# Tuning a minibinder against ecotin-like protein 2

The target is ecotin-like protein 2 from Trypanosomatidae: MSAAAGKTLADYKAPYPKPTSRQRRYVILLDPKGDNAELNDYKVELIPGRVKLLDGANHYFLGGKIEEKTIDGWGYPYYVVTLAEMAGTAMLPLGNAAHKKLRFVPLHTSSLYRYNSKLPIVVYVPKDGVLRYRIWTAKLSGRGKAKSIKAKEM

The starting design is a 93-residue minibinder: SSEEEFEEYVRKGAELLRKYANIEINPEDFEPPDESPEAMEIFLMRIRVILEALKKILEKGEPKDREALKKVIKALQEKAKAVREKLKRRRSQ

Predicted starting complex, target first:
């Protein structure tokens, strides 16, 4: 089991708001990687969205936003997601692409967040939404620092 | 077994969705991929969407297919209820 095994949100003893009747509260507990690695080599992507039955011909995404909030008096962050109308490309579905399938439709904008295993990531999502997430790592040559590269002027 | 019986309902549901609504659902979409709360929540969202689609085609179906649709819907509702109760117990602990 990871070092985060067995922990719950209550173990952090901070007064995270209760979700409203229109929200779900998601909690992500990150495995410790060491302070230096977490600061320099890892990021977290939050990917809220909805599941829909949609054609295979178009790319779909949701409007909305992720807002960072702070627990008053504690300084601990939490995130509130707004999901808005779906938009997509306007391709005419033909053949196999005309079949409707279950597709995850993500929020269009995404941001990378600090990997901090000392705090839970607490995210409030509309009840008809769902939260996915992804851990990003810097490309490693074994040195941890190899990847800022001066852009070519053209 | 009850697992085999559920798998049969899943196959029939997928068949009927394809026949009446041009919807392609894989059998894997009818189960959480693991026991995590996140997987259970994704499953519940998927099943809600699938149940909505099944209920819409119930009005279109031939008599034999309507009877099968009712059984599939009931089986999926029971599965969803079981998963919701499991998720609720995990959260109250």
């Amino acid at each position: 089991m990871s070092a985060a095994a067995g922990k719950t949100l209550a173990d952090y003893k901070a007064p995270y708001p209760k979700p409203t009747s229109r929200q779900r509260r998601y909690v992500i507990l990150l495995d410790p990687k060491g302070d230096n690695a977490e600061l320099n080599d890892y990021k977290v992507e939050l990917i809220p969205g909805r599941v829909k039955l949609l054609d295979g011909a178009n790319h779909y995404f949701l409007g909305g936003k992720i807002e960072e909030k702070t627990i008053d008096g504690w300084g601990y962050p939490y995130y509130v997601v707004t999901l808005a109308e779906m938009a997509g490309t306007a391709m005419l579905p033909l053949g196999n692409a005309a079949h409707k399938k279950l597709r995850f439709v993500p929020l269009h904008t995404s941001s990378l967040y600090r990997y901090n295993s000392k705090l839970p990531i607490v995210v409030y999502v509309p009840k008809d939404g769902v939260l996915r997430y992804r851990i990003w790592t810097a490309k490693l040559s074994g040195r941890g620092k190899a990847k800022s590269i001066k852009a070519k002027e053209m | 077994s009850s697992e085999e019986e559920f798998e049969e309902y899943v196959r029939k549901g997928a068949e009927l969705l394809r026949k009446y609504a041009n919807i392609e659902i894989n059998p894997e979409d009818f189960e959480p991929p693991d026991e995590s709360p996140e997987a259970m929540e994704i499953f519940l969202m998927r099943i809600r969407v699938i149940l909505e689609a099944l209920k819409k085609i119930l009005e279109k179906g031939e008599p034999k297919d309507r009877e099968a649709l009712k059984k599939v819907i009931k089986a999926l509702q029971e599965k969803a209820k079981a998963v919701r109760e499991k998720l609720k117990r995990r959260r109250s602990q």

The site centers on target strands bearing the hydrophobic Val51, Leu53 and Leu102, with Arg24, Tyr26, Val130 and Arg132 nearby. A binder loop pairs its backbone with target Lys100, while the binder's second helix lies against the strands.

All structures and binding changes here come from a computational model, not from measurement. Each step tests one or more swaps against the baseline, the best design so far.

## The central helix and the loop

What does R46V do in the second helix? Predicted affinity is lower. Binder Arg46 rests against target Leu102, and with valine the model cannot place the binder reliably. A shorter reach may be the cause.

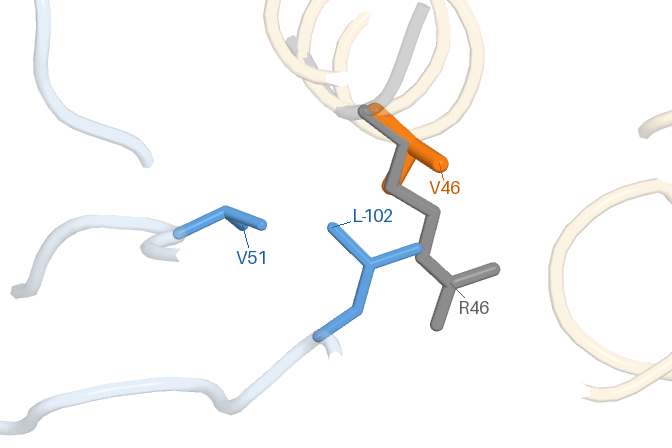
R46V near target Val51 and Leu102, with the old side chain gray, the new one orange and target residues blue. These views use one predicted model apiece and draw its polar contacts as dashes; the text follows the consensus of the predictions, so the two can differ.

How does V49Y fare, a turn further along? It is predicted to be strongly deleterious. Binder Val49 nestles among target Val51, Leu53 and Leu102. Tyrosine yields no dependable complex, suggesting that its ring is too large for the space.

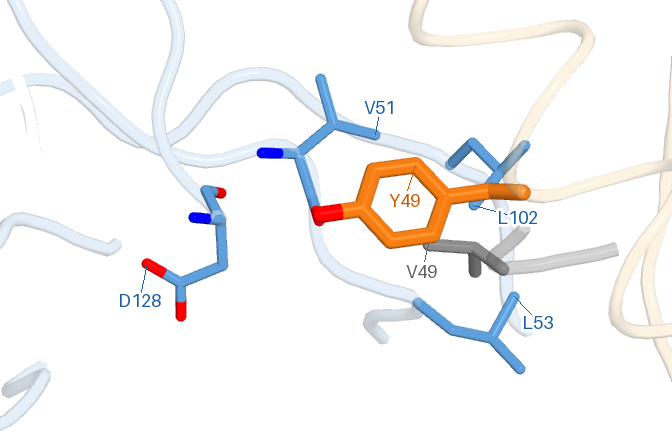
V49Y beside target Val51, Leu53, Leu102 and Asp128.

What about N22T in the loop? This variant comes out far behind in the prediction. Binder Asn22 hydrogen-bonds to target His99 and pairs backbones with target Lys100. Branched threonine may disturb that geometry, though the resulting pose is too uncertain to tell.

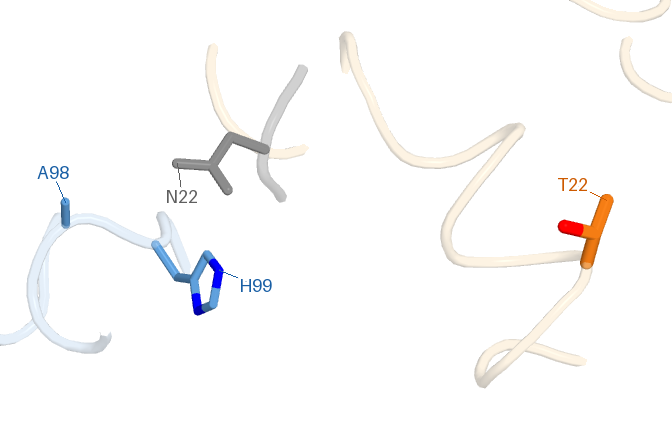
N22T laid onto the baseline pose, near target Ala98 and His99.

What happens with N22G + R46A? The pair is computed to be highly unfavorable. It strips away the side chains that meet target His99 and Leu102, and no clear binding mode remains. This step cannot apportion the loss.

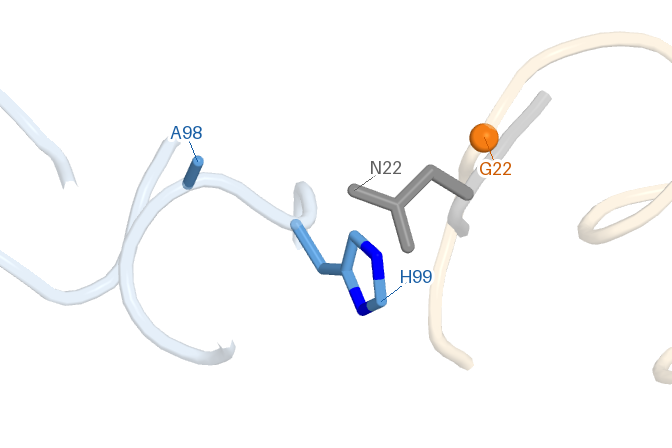
The N22G swap beside target Ala98 and His99.

How does R46M compare with the baseline? It is expected to give a weaker binder. Methionine could in principle mimic arginine's hydrocarbon stem against target Leu102, yet the placement is unreliable, so length alone seems insufficient. The starting design remains the baseline.

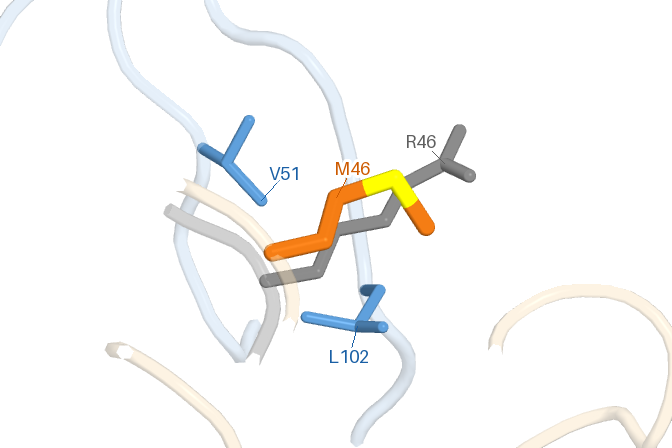
R46M near target Val51 and Leu102.

## The helix face and its neighbors

What follows from I42E, earlier in the second helix? Predicted affinity is higher, and the swap joins the baseline. Binder Ile42 only grazes target Val130 and Arg132, and glutamate makes no lasting contact, although binder Asn22 gains a hydrogen bond to the backbone of target Ala98. An acid may suit the nearby arginine, but direct contacts do not explain the gain.

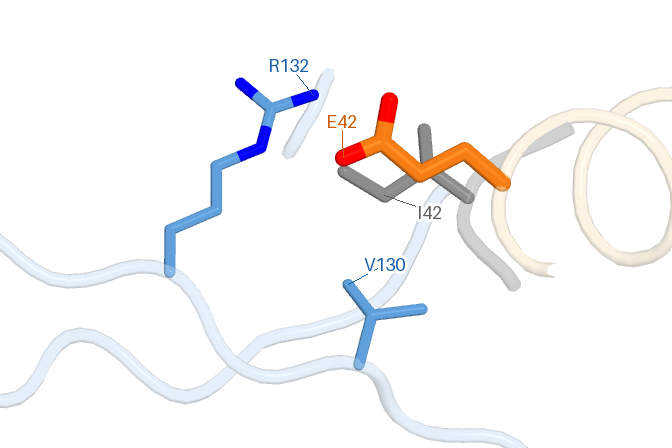
I42E near target Val130 and Arg132.

Where does V49T + K81E land? It comes out behind in the prediction. Binder Thr49 keeps valine's contacts with target Leu53 and Leu102 but trades packing against target Val51 for a hydrogen bond to its backbone. Binder Glu42 gains a salt bridge to target Arg132, while position 81, in the third helix, has no persistent contact either way. Polarity in a hydrophobic patch may be the cost, but neither swap is isolated.

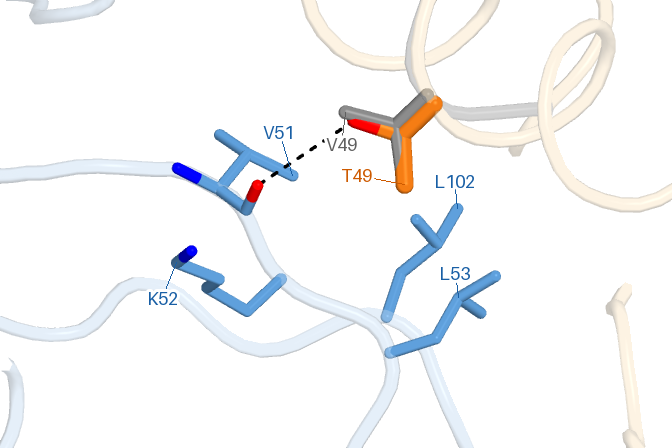
V49T among target Val51, Lys52, Leu53 and Leu102.

What is the effect of N22Q + V49F? Predicted affinity is much lower. The swaps enlarge the side chains facing target His99 and the hydrophobic patch, and the model finds no convincing arrangement. Crowding at either spot could be responsible.

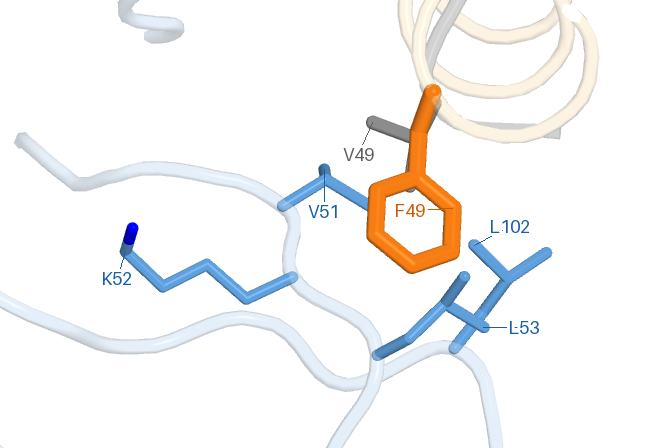
V49F laid onto the baseline pose, with target Val51, Lys52, Leu53 and Leu102.

And N22G alone? It is predicted to be deleterious. Glycine keeps the backbone pairing with target Lys100 but loses asparagine's bonds to target Ala98 and His99, and binder Arg18 also lets go of that histidine. New hydrogen bonds, from binder Glu24 to target His99 and binder Arg48 to the backbone of target Asp128, apparently do not compensate.

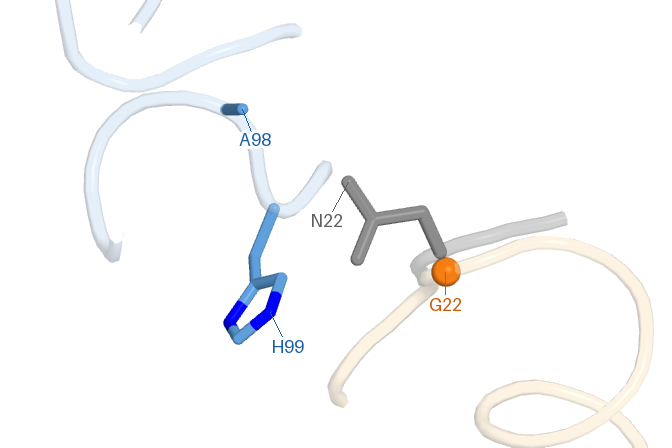
N22G near target Ala98 and His99.

How does the helix take E41V + R46F? The result is expected to be a far weaker binder. In the baseline, binder Glu41 brushes target Arg24 and Tyr26, and binder Arg46 leans on target Leu102. With both made hydrophobic, there is no trustworthy pose to show which matters more.

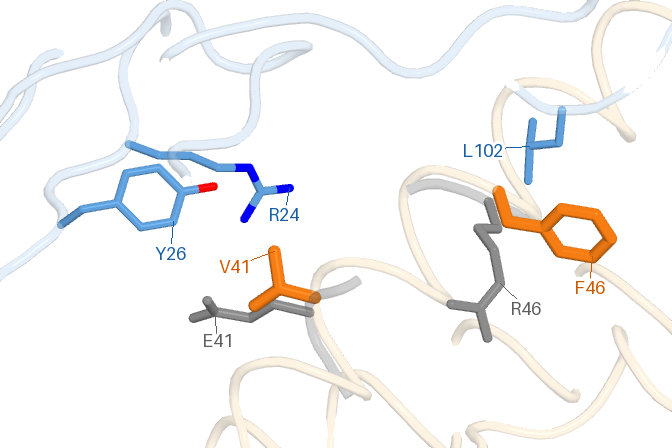
E41V + R46F with target Arg24, Tyr26 and Leu102.

What does reversing a charge with R46E do? It is computed to be very unfavorable. The model no longer settles on a complex, perhaps because a carboxylate on a shorter stem is a poor neighbor for target Leu102.

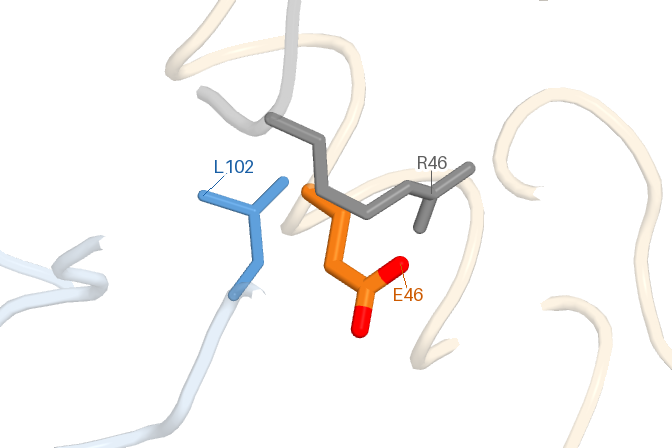
R46E beside target Leu102.

## The hydrophobic patch and its rim

What comes of M45D, in the second helix? It is predicted to be beneficial and is carried forward with I42E. Binder Met45 lies against target Asp128 and Val130; aspartate keeps the valine contact and forms a salt bridge with target Arg24. Binder Arg48 also bonds to the backbone of target Asp128, and binder Val49 reaches target Lys52. Any of these may contribute.

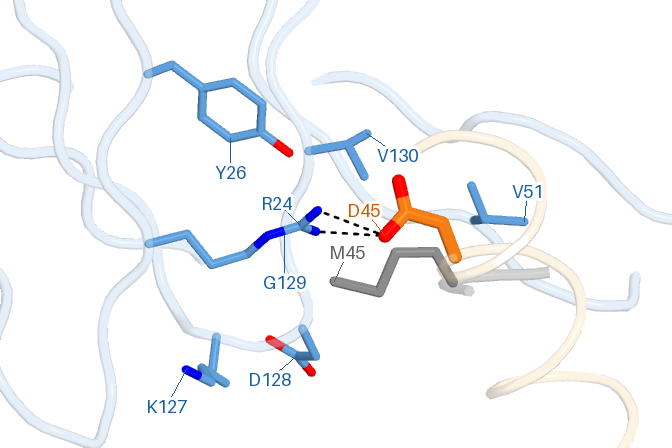
M45D with target residues including Arg24, Asp128 and Val130.

How does the loop respond to I23E? Predicted affinity is sharply lower. Binder Ile23 sits against target Leu53 and Lys100, whereas the glutamate variant has no well-defined placement. Burying a charge against leucine plausibly outweighs any attraction to lysine.

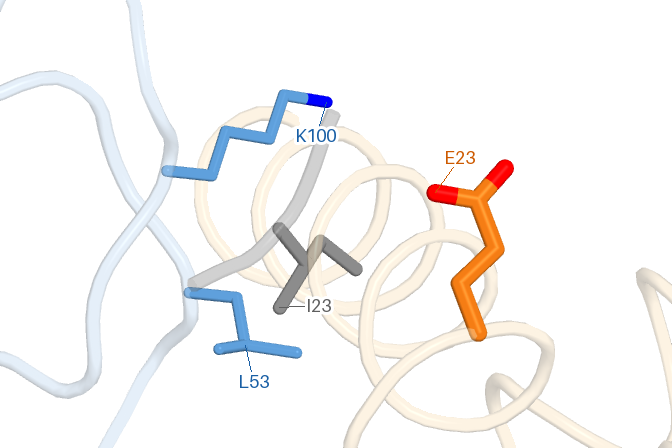
I23E laid onto the baseline pose, near target Leu53 and Lys100.

What if A53G removes a methyl group from the second helix? The design comes out behind in the prediction. Both residues only skim target Leu53. Binder Glu24 even gains bonds to target His99 and Lys101, and binder Ile50 meets target Leu102. The contacts do not explain the loss; glycine may destabilize the helix.

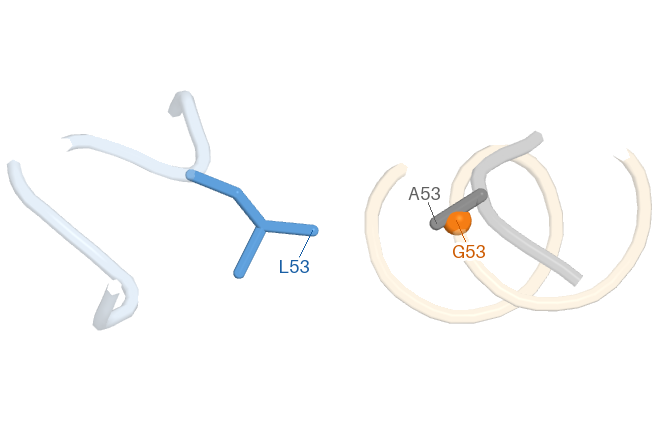
A53G beside target Leu53.

And if V49I adds a carbon? That is computed to be unfavorable. Isoleucine retains target Val51, Leu53 and Leu102 but loses valine's contact with target Lys52, suggesting that shape matters here as well as hydrophobicity.

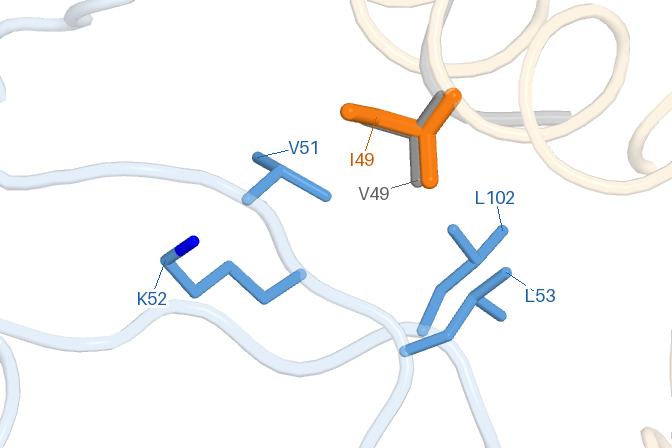
V49I among target Val51, Lys52, Leu53 and Leu102.

What does N26T + D45A bring? It is expected to give a stronger binder and becomes the baseline. Binder loop position 26 makes no stable contact before or after. Binder Ala45 gives up target Arg24 and Val130 and rests on target Val51.

The pose shifts, bringing binder Phe30, Glu38 and Glu41 against target Leu102, Tyr26 and Arg24, respectively. Meanwhile, binder Ile23, Arg48 and Val49 lose their respective contacts with target Lys100, Asp128 and Lys52. The small alanine may let the helix reseat, though the credit belongs to the pair.

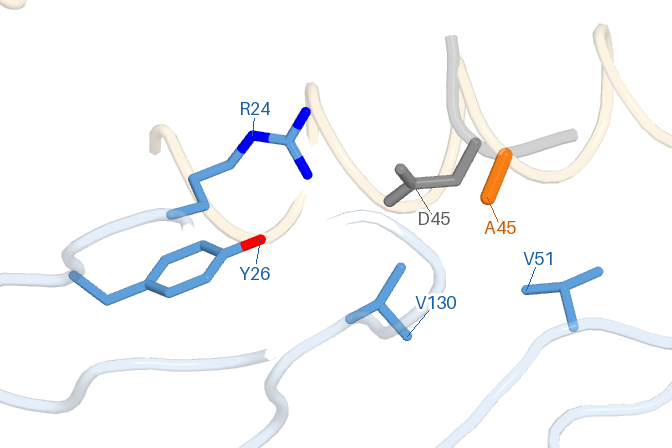
D45A with target Arg24, Tyr26, Val51 and Val130.

How does R46I + I50V turn out? It is predicted to be about neutral, so the baseline stays. Binder Ile46 keeps target Leu102 and adds target Val51, while binder position 50 loses target Leu53 and binder Phe30 loses target Leu102. Gains and losses may cancel, and arginine appears replaceable in this setting.

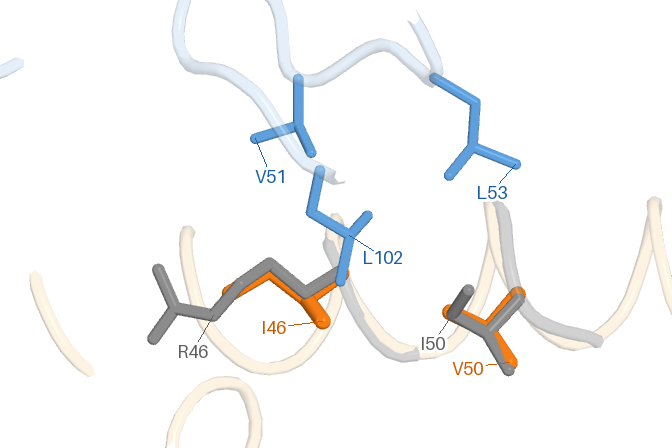
R46I + I50V with target Val51, Leu53 and Leu102.

## The whole interface

The best design carries N26T + I42E + M45A relative to the start, and its predicted affinity is far higher: SSEEEFEEYVRKGAELLRKYANIEITPEDFEPPDESPEAMEEFLARIRVILEALKKILEKGEPKDREALKKVIKALQEKAKAVREKLKRRRSQ

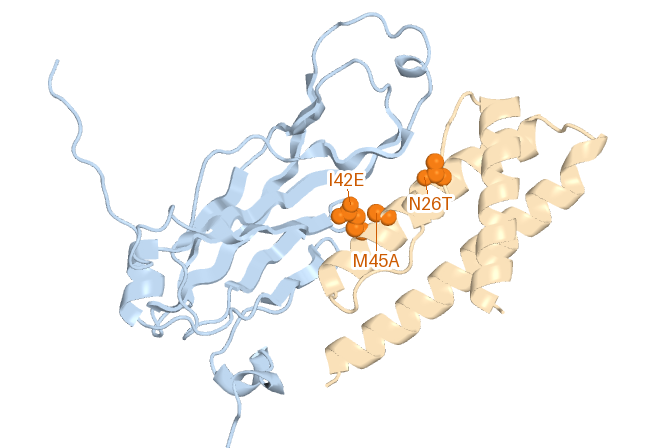
The final complex, with the target pale blue, the binder pale orange and side chains that differ from the start as orange spheres.

The predictions favor a binder loop that pairs with the backbone of target Lys100, using Asn22 to bond with target Ala98 and His99 and hydrophobic Ile23 to cover target Leu53. On the helix, they favor compact Val49 against target Val51, Leu53 and Leu102, supported by binder Arg46 and Ile50.

At the rim, binder Glu41 and Glu42 form salt bridges with target Arg24 and Arg132 in the confidently modelled final complex. At binder position 45, aspartate ranks above methionine, and alanine, tested alongside Thr26, ranks higher still.

On the binder, the predictions argue against replacing Asn22, putting an acid at 23 or 46, using a larger or polar side chain at 49, or placing glycine at 53.